# An antibody Fv against an HTH cro/C1-type domain-containing protein

An asparagine in a loop between helices marks the site that this antibody Fv covers on its target, an HTH cro/C1-type domain-containing protein. In the starting model, VL gathers around that asparagine, while VH lies across the preceding helix and reaches a second helix rich in charged residues.

Target sequence, possibly one domain of the protein: MSRRKNNGSKIALARKELNLTQKQLAATTGINKSTLSQIENGKFSGSLDILERYLDALDLQLTVEPKKRQLPDWDELDTLFGDE

Starting Fv: VH: EVQLQQSGPELVQPGASVKISCKTSGYNIEKFEMHWVKQSHGKSLEWIGGIYPKRGTPSYKQSFKDKATLTVDKSSSTAYMELNSLTSEDSAVYYCATGMFTYWGQGTLVTVSA VL: DILLTQSPAILSVSPGERVSFSCRASQSVRDDLHWFQQRINGSPRLLIEYADELASGIPSRFSGSGSGTDFTLTINSVESEDIADYYCQQNYDEVITFGSGTKLEIK

Predicted starting complex, target first:
């Protein structure tokens, strides 16, 4: 599942927890319903300004975090060194 | 009842600045995008930009980015638009409007004359 | 920017007639096309949202249709209070634009 689909699902959950429809949020944010749906389904490719406005309406924010390094486990290290 | 009350008409000289206010009542100003719209005499409506108070950063149509400045004072429930370096081409009626343009102010006439 | 072209510029009709207003977009806006009425000396008033959804408090003689690039606003039986300018507006794009407008006159 793409990160956009994962984030979209979290956004949809936040809206549903507030018991708000996409149409209600369109009416307040000025963002059309189709764009809100695209955001929640991971299909939105527009500006960061639009995304951030929607997130602010839902009391959400974006954060920037380093990717977690995926360290080799012992089995992978044994394969690399131990071709025993 | 939701109401948007704009400041009164302005007669200004070229090169001056003007600040138009849009006072809101009957709703929480923080929850709604506020748009500003220009209408020159006998012409169509032109979107200037908008500001979502919870976000705070305005967005502008490119042609107005150096002309208009949008702000909100949450404590007074008032949105503002400042227009700078006025010329006769800026003479128009200016509207504030909310969200999906459901509620509109009454308009503010700005007349720029030498 | 998405250009909205309305035609004709002026419609002149008798009371009780059916009238239709055309709005054409320079590119598809899906159903993100909305209609406004502006009476003389008045502020714009939302009539139709999302091409065909009647806004709250608007009489049922108003209706909208279309999608993509071609849209129509219809007044089934024109009344004298309908004398106004009519504008289409799109918010499909981040830059919001309004149509050129059509003036409705009553003969």
């Amino acid at each position: 599942m793409s990160r956009r689909k994962n984030n979209g699902s979290k956004i949809a959950l936040a809206r549903k927890e507030l018991n708000l429809t996409q149409k209600q949020l369109a009416a307040t944010t000025g963002i059309n319903k189709s764009t809100l749906s695209q955001i929640e389904n991971g299909k939105f490719s527009g500006s960061l300004d639009i995304l951030e406005r929607y997130l602010d309406a839902l009391d959400l924010q974006l954060t920037v975090e380093p990717k977690k390094r995926q360290l080799p486990d012992w089995d992978e290290l044994d394969t690399l060194f131990g071709d025993e | 009842e939701v109401q948007l009350q704009q400041s009164g008409p302005e007669l200004v000289q070229p090169g001056a600045s003007v600040k138009i206010s849009c006072k809101t009542s009957g709703y929480n100003i923080e929850k709604f995008e506020m748009h500003w719209v220009k209408q020159s005499h006998g012409k169509s409506l032109e979107w200037i930009g908008g500001i979502y108070p919870k976000r705070g950063t305005p967005s502008y149509k490119q042609s107005f980015k150096d002309k208009a400045t949008l702000t909100v004072d949450k404590s007074s429930s008032t949105a503002y638009m400042e227009l700078n370096s006025l010329t006769s081409e800026d003479s128009a009626v200016y509207y504030c409007a909310t969200g999906m343009f459901t509620y509109w102010g009454q308009g503010t006439l700005v007349t720029v004359s030498a | 920017d998405i250009l909205l072209t309305q035609s004709p510029a002026i419609l002149s009709v008798s009371p009780g007639e059916r009238v239709s207003f055309s709005c054409r977009a320079s590119q598809s806006v899906r159903d993100d096309l909305h209609w406004f009425q502006q009476r003389i000396n008045g502020s714009p008033r939302l009539l139709i949202e999302y091409a065909d959804e009647l806004a709250s408090g608007i009489p049922s003689r108003f209706s909208g249709s279309g999608s993509g690039t071609d849209f129509t606003l219809t007044i089934n039986s024109v009344e004298s209070e309908d004398i106004a300018d009519y504008y289409c507006q799109q918010n499909y794009d981040e830059v919001i634009t309004f149509g050129s407008g059509t003036k409705l006159e009553i003969k």

All structures and binding outcomes here are computed, and none has been measured. Numbering is sequential along each chain and follows no antibody scheme. Fv residues are labelled VH or VL, and unlabelled residues belong to the target. Each variant is made from the baseline, the best design up to that point, and compared with it.

Variant 1. VH p.Glu33Phe replaces a CDR-H1 glutamate that lies against Thr29, forms a salt bridge with Arg53 and hydrogen-bonds backbone to backbone with Thr28. The substitution is predicted to strengthen binding and enters the baseline. The phenylalanine keeps the backbone bond and rests on Thr29 and Arg53, while VH Arg55 gains a salt bridge with Asp56. A ring against the threonine methyl and the flat arginine side chain is probably worth more than the lost charge pair.

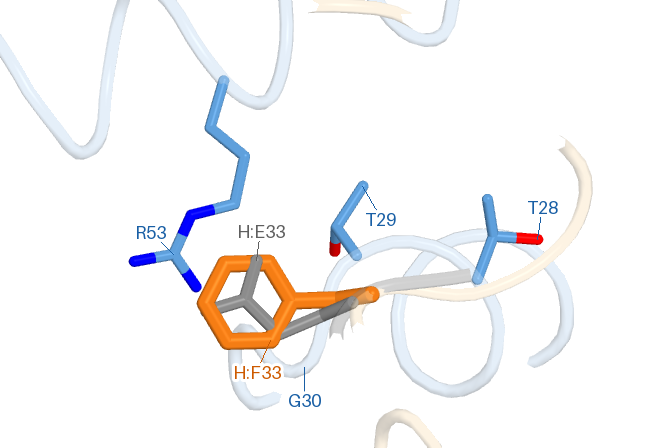
VH p.Glu33Phe with target Thr28, Thr29, Gly30 and Arg53, showing the old side chain in gray, the new one in orange and the target's residues in blue. In every panel, a dashed line is a polar contact in that particular model; the text goes by what most predictions agree on, which may be fewer bonds.

Variant 2. VH p.Tyr52His alters a CDR-H2 tyrosine that spans Thr28, Arg53, Asp56 and Ala57. Predicted binding is far weaker, so the tyrosine stays. Of those partners, histidine retains only Asp56, and across the site VL Asp32 loses its hydrogen bond to Ser34. The smaller, more polar ring seems unable to bridge the two helices.

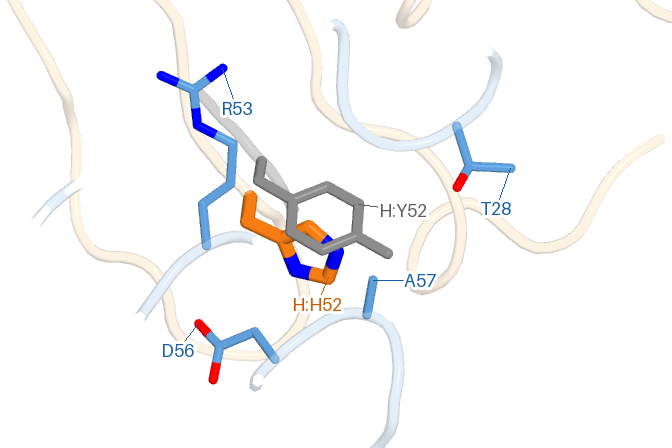
VH p.Tyr52His with target Thr28, Arg53, Asp56 and Ala57.

Variant 3. VH p.Arg55Lys changes the CDR-H2 arginine that forms salt bridges with Asp49, Glu52 and Asp56. It is predicted to weaken binding greatly and is dropped. Lysine still pairs with Glu52 and leans on Asp56, but the salt bridges to the aspartates disappear. Positive charge alone appears insufficient, perhaps because arginine's broad guanidinium group can engage carboxylates in more directions than a lysine amine.

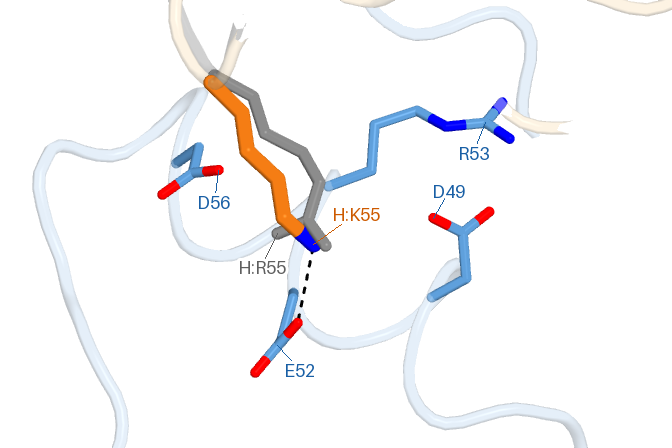
VH p.Arg55Lys with target Asp49, Glu52, Arg53 and Asp56.

Variant 4. VH p.Phe32Thr/VH p.Gly99Val/VL p.Asn91Ala involves three loops. In CDR-H1, VH Phe32 rests on Ala27 and Thr28. In CDR-H3, VH Gly99 grazes Ala27 and Gly30, and in CDR-L3, VL Asn91 contacts Asn32 and bonds to it through its own backbone. Together the substitutions are predicted to weaken binding sharply, and the baseline stands. The complex cannot be modelled reliably. Valine may crowd a spot that suits glycine, but no single substitution can be blamed.

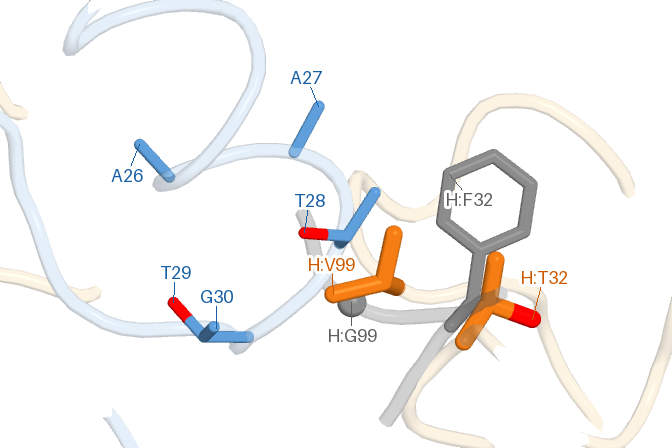
VH p.Phe32Thr/VH p.Gly99Val with target Ala26, Ala27, Thr28, Thr29 and Gly30.

Variant 5. VL p.Asp32Leu replaces a CDR-L1 aspartate that sits against Asn32 and hydrogen-bonds to Ser34. A large loss of binding is predicted, and the aspartate is retained. Leucine still touches Asn32, but its hydrocarbon side chain cannot bond to Ser34. This polar patch probably needs a hydrogen-bond acceptor facing it.

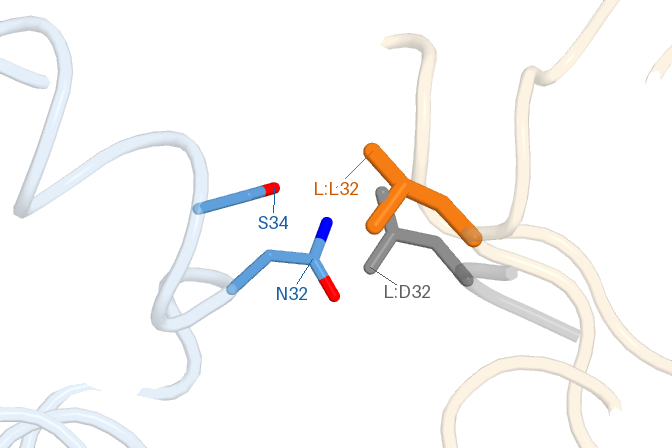
VL p.Asp32Leu with target Asn32 and Ser34.

Variant 6. VL p.Tyr92Arg changes a CDR-L3 tyrosine that only brushes Asn32. Predicted binding is essentially unchanged, and the baseline keeps the tyrosine. The arginine adds a hydrogen bond to Ser34. A bond from a long, flexible side chain at the margin of the site may only just repay the cost of ordering it and displacing water.

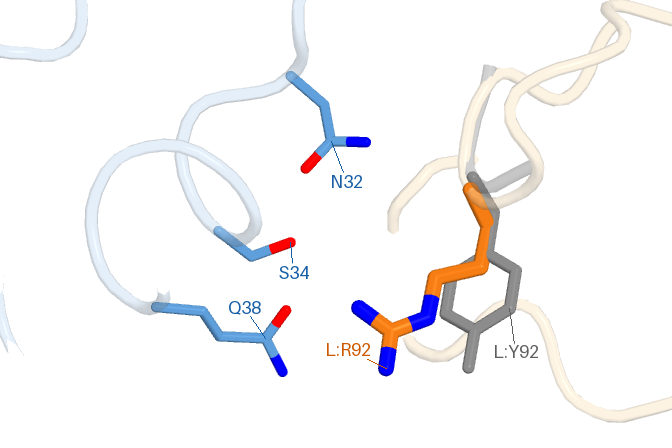
VL p.Tyr92Arg with target Asn32, Ser34 and Gln38.

Variant 7. VL p.Glu49Trp substitutes a framework glutamate that is in marginal contact with Lys23. This is predicted to weaken binding and is not carried forward. Tryptophan settles against Lys23, but nearby VL Glu53 loses its salt bridge with Lys33. The extra packing probably fails to make up for removing negative charge beside these lysines.

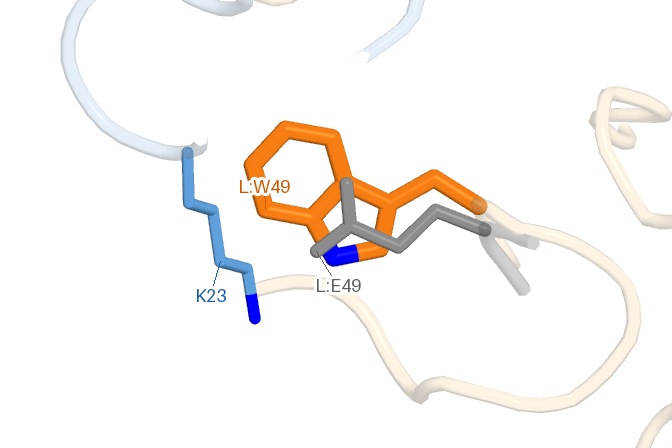
VL p.Glu49Trp with target Lys23.

Variant 8. VH p.Tyr52Asn/VL p.Asp32Ser/VL p.Tyr92Phe alters the tyrosine spanning Thr28, Arg53, Asp56 and Ala57, the aspartate contacting Asn32 and Ser34, and the tyrosine at the edge of Asn32. The combination is predicted to weaken binding severely and is set aside. VH Asn52 offers only a hydrogen bond to Asp56, VL Ser32 touches Asn32 without bonding to Ser34, and VL Phe92 skims Asn32 and Thr35. VH Arg55 also lets go of Asp49 and Glu52. The losses echo variants 2 and 5, though their shares cannot be separated.

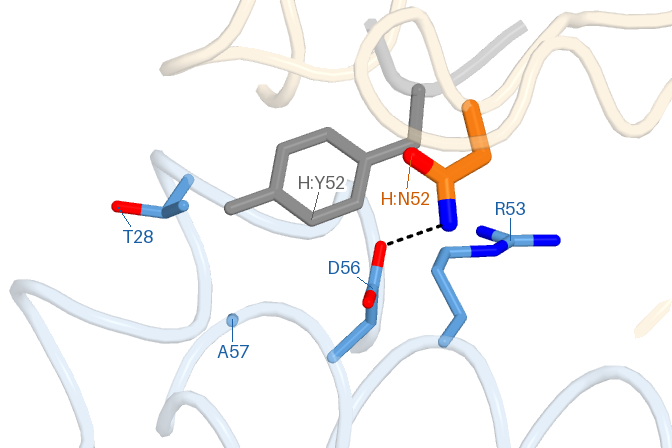
VH p.Tyr52Asn with target Thr28, Arg53, Asp56 and Ala57.

Variant 9. VH p.Met34Ile/VH p.Lys54Tyr/VL p.Glu94Asp changes a residue in each of CDR-H1, CDR-H2 and CDR-L3. VH Met34 has no lasting target contact. VH Lys54 pairs with Asp59 and bonds to the backbone of Asp56 and Ala57, and VL Glu94 touches Ile50 and bonds to both the side chain and backbone of Ser47. Binding is predicted to weaken, leaving the baseline as it is. VH Ile34 also stays clear of the target, VH Tyr54 lies on Asp56 and hydrogen-bonds to Asp59, and the shorter VL Asp94 misses the Ser47 backbone. Either the lost charge pair or the lost backbone bonds could contribute.

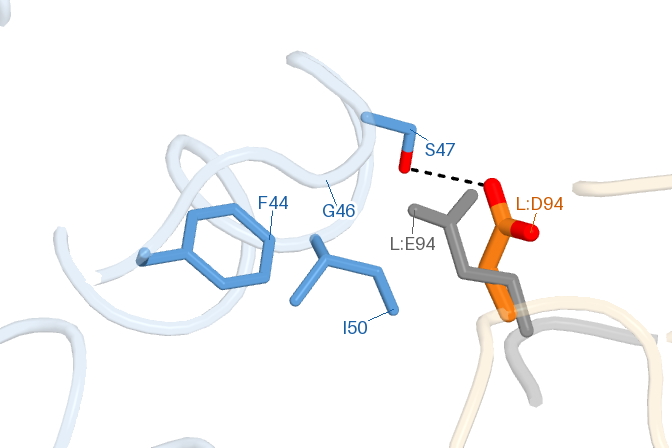
VL p.Glu94Asp with target Phe44, Gly46, Ser47 and Ile50.

Variant 10. VH p.Phe32Leu/VL p.Asp32Glu/VL p.Asp93Ser replaces the ring on Ala27 and Thr28, the aspartate contacting Asn32 and Ser34, and a CDR-L3 aspartate with no persistent contact. The set is predicted to strengthen binding, and all three substitutions join the baseline. VL Glu32 keeps the aspartate's contacts and also bonds to the backbone of Lys33 and Ser34. VH Leu32 rests on Ala27, and VL Ser93 grazes Asn32. New bonds run from the VH Lys31 backbone to Thr28 and from the VH Phe33 backbone to that of Ala27, although VH Arg55 gives up Asp49 and Glu52. Glutamate's longer reach and a closer seating of CDR-H1 are plausible causes, but no substitution is tested alone.

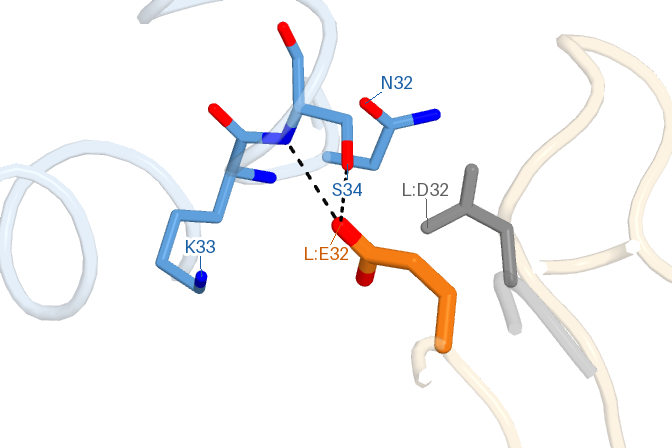
VL p.Asp32Glu with target Asn32, Lys33 and Ser34.

Variant 11. VH p.Lys54Asn replaces the lysine that now forms salt bridges with Asp56 and Asp59 and bonds to the Asp56 backbone. Weaker binding is predicted, so the lysine remains. Asparagine makes no stable contact. CDR-H1 also shifts, losing the backbone bonds gained in variant 10, while VH Lys31 pairs with Asp59. As variant 9 also suggests, this acidic helix end seems to suit a long, positively charged side chain.

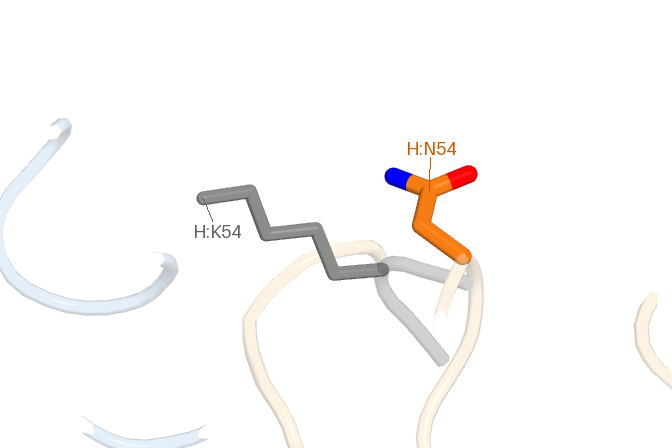
VH p.Lys54Asn, with the old binder laid onto the new pose and no target residue near enough to draw.

Variant 12. VL p.Tyr50Glu changes a CDR-L2 tyrosine that lies against Lys23 and Lys33. The substitution is predicted to leave binding about the same and is not adopted. Glutamate exchanges that packing for a salt bridge with Lys33. Lysine offers both a hydrocarbon stem and a charged tip, and the two ways of meeting it appear roughly equivalent here.

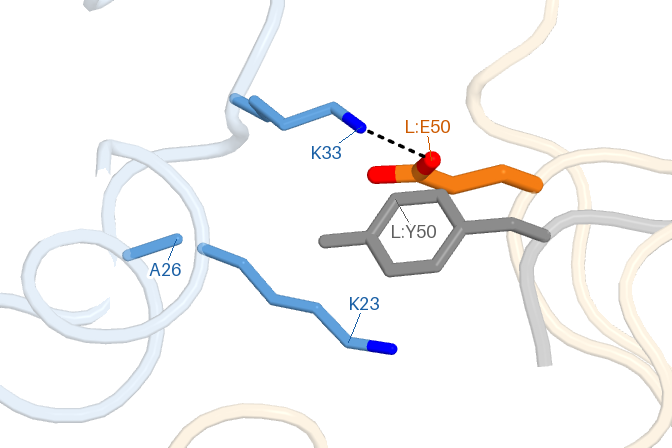
VL p.Tyr50Glu with target Lys23, Ala26 and Lys33.

Variant 13. VH p.Phe33Leu alters the residue that now covers Thr29 and Gly30 and bonds backbone to backbone with Ala27 and Thr28. It is predicted to weaken binding greatly, and phenylalanine stays. Leucine keeps the packing partners and the Thr28 bond but loses the Ala27 bond. The VH Lys31 bond to Thr28 and the contacts of VH Leu32 with Ala27 and VH Tyr52 with Thr29 also go. Hydrophobicity alone seems inadequate, and the flat ring may help seat the surrounding loops.

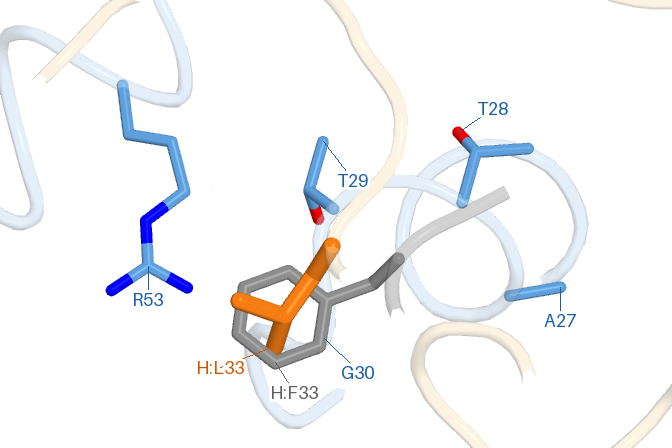
VH p.Phe33Leu with target Ala27, Thr28, Thr29, Gly30 and Arg53.

Variant 14. VH p.Tyr52Arg replaces a tyrosine that now lies on Thr29, Arg53, Asp56 and Ala57, with hydrogen bonds to Asp56 and the Ala57 backbone. The prediction is much weaker binding, and the baseline is unchanged. The arginine contacts only Arg53, bringing like charges together, and VH Lys54 loses its hold on Asp59 and the Asp56 backbone. Repulsion probably compounds the loss of the tyrosine's fit.

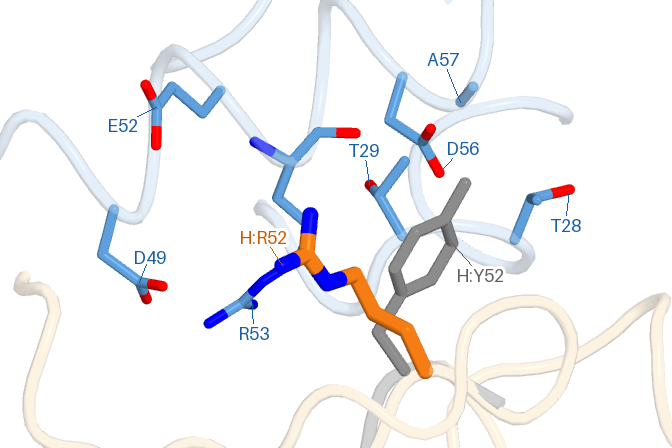
VH p.Tyr52Arg with target Thr28, Thr29, Asp49, Glu52, Arg53, Asp56 and Ala57.

Variant 15. VH p.Tyr52Thr puts a short hydroxyl-bearing residue at the same position, in place of the tyrosine contacting Thr29, Arg53, Asp56 and Ala57. Predicted binding falls steeply, so the variant is discarded. Threonine scarcely reaches Arg53, and CDR-H1 loses backbone bonds to Ala27 and Thr28. Taken with histidine, asparagine and arginine, this suggests that the position needs both a broad ring and a hydroxyl held at its far end.

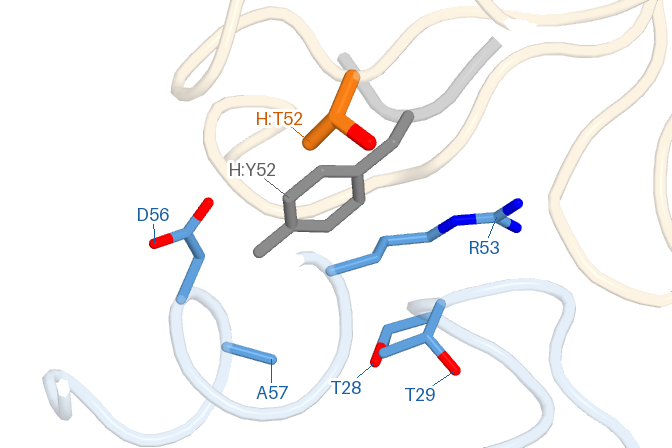
VH p.Tyr52Thr with target Thr28, Thr29, Arg53, Asp56 and Ala57.

Variant 16. VH p.Leu32Phe/VL p.Glu32Phe/VL p.Glu94Asp changes the leucine on Ala27, the glutamate engaging Asn32, Lys33 and Ser34, and the glutamate touching Ile50. These substitutions are predicted to weaken binding drastically, and none is kept. No dependable binding pose emerges. Since earlier baselines accommodate VH Phe32, and variant 5 argues against a nonpolar residue at VL 32, the lost carboxylate there is a reasonable but unproven suspect.

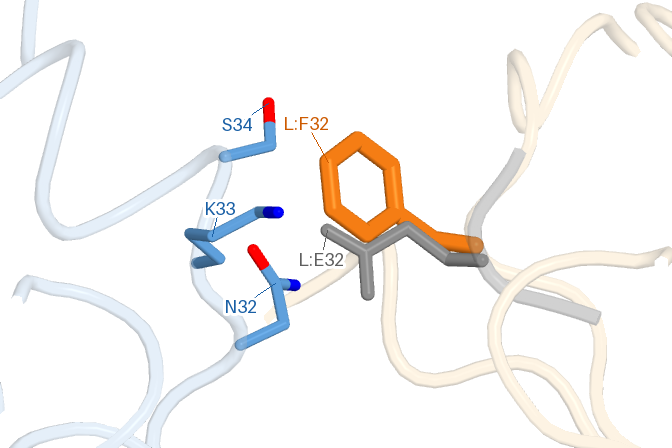
VL p.Glu32Phe with target Asn32, Lys33 and Ser34.

Variant 17. VH p.Lys31Asp reverses the charge of a CDR-H1 residue that bonds to Thr28 through its backbone. The reversal is predicted to strengthen binding, and this variant becomes the baseline. Aspartate makes the same backbone bond and adds no target contact, so the contacts do not explain the gain. An effect on loop shape or longer-range electrostatics is possible.

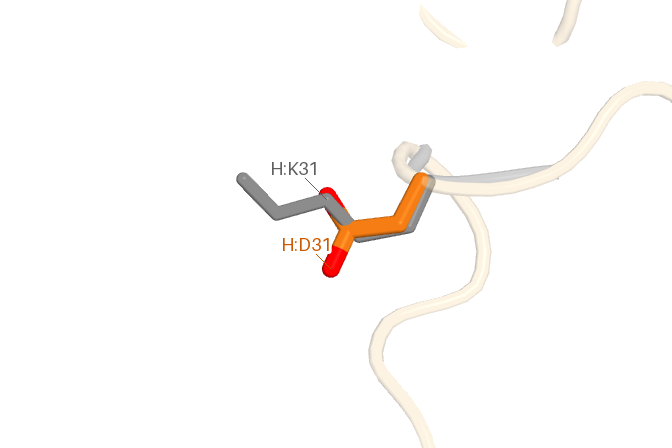
VH p.Lys31Asp, with no target residue near enough to draw.

Variant 18. VH p.Glu30Gln/VL p.Glu32Arg/VL p.Asn91Ser alters a CDR-H1 glutamate that skims Thr28, the glutamate touching Asn32 and bonded to Ser34, and the asparagine whose backbone bonds to Asn32. Binding is predicted to weaken heavily, and the baseline holds. The modelled complex is too uncertain to yield contacts. Arginine at VL 32 cannot accept the glutamate's hydrogen bonds and brings positive charge near Lys33, but the other substitutions may share the responsibility.

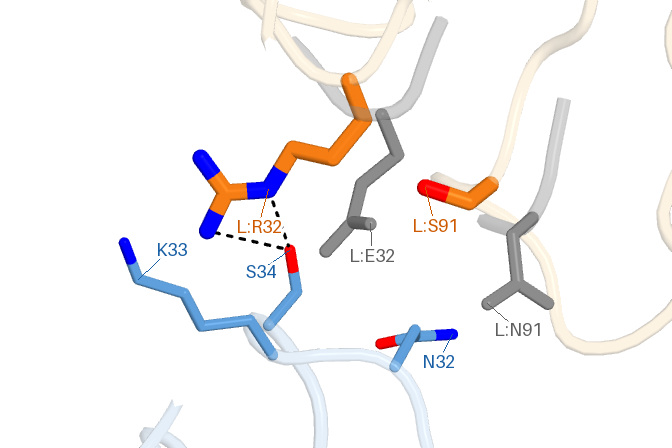
VL p.Glu32Arg/VL p.Asn91Ser with target Asn32, Lys33 and Ser34.

The best design is variant 17, which carries VH p.Lys31Asp/VH p.Phe32Leu/VH p.Glu33Phe/VL p.Asp32Glu/VL p.Asp93Ser. It is predicted to bind far more strongly than the starting Fv, and its interface is modelled with confidence.

Final Fv: VH: EVQLQQSGPELVQPGASVKISCKTSGYNIEDLFMHWVKQSHGKSLEWIGGIYPKRGTPSYKQSFKDKATLTVDKSSSTAYMELNSLTSEDSAVYYCATGMFTYWGQGTLVTVSA VL: DILLTQSPAILSVSPGERVSFSCRASQSVRDELHWFQQRINGSPRLLIEYADELASGIPSRFSGSGSGTDFTLTINSVESEDIADYYCQQNYSEVITFGSGTKLEIK

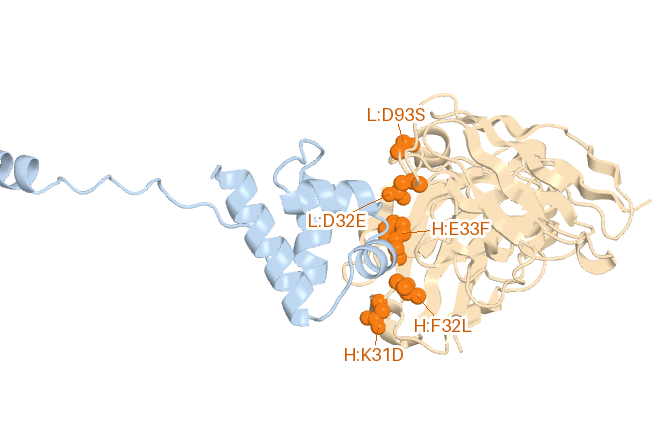
The whole final complex, with the target in pale blue, the Fv in pale orange and the side chains that differ from the start as orange spheres.

Against this target, the predictions favor aromatic residues at the centre of the VH contact: phenylalanine at VH 33 over Thr29 and Gly30, and tyrosine at VH 52 across Thr29, Arg53 and Asp56. Around them, CDR-H1 bonds through its backbone to Ala27 and Thr28, with aspartate preferred to lysine at VH 31, while VH Leu32 and VH Met100 cover the alanines of that helix. The acidic patch at Asp56 and Asp59 is best met by lysine at VH 54 and arginine at VH 55.

On the VL side, the predictions favor a carboxylate at VL 32 bonded to Ser34, glutamate in the best design, with the backbones of VL 91 and VL 92 holding Asn32. Acidic residues at VL 49 and VL 53 suit the neighbourhood of Lys23 and Lys33. There is some latitude at VL 50, which takes tyrosine or glutamate, and at VL 92, which takes tyrosine or arginine. The predictions argue against smaller or positively charged replacements for VH Tyr52, leucine at VH 33, neutral residues at VH 54, lysine at VH 55, tryptophan at VL 49 and a nonpolar side chain at VL 32.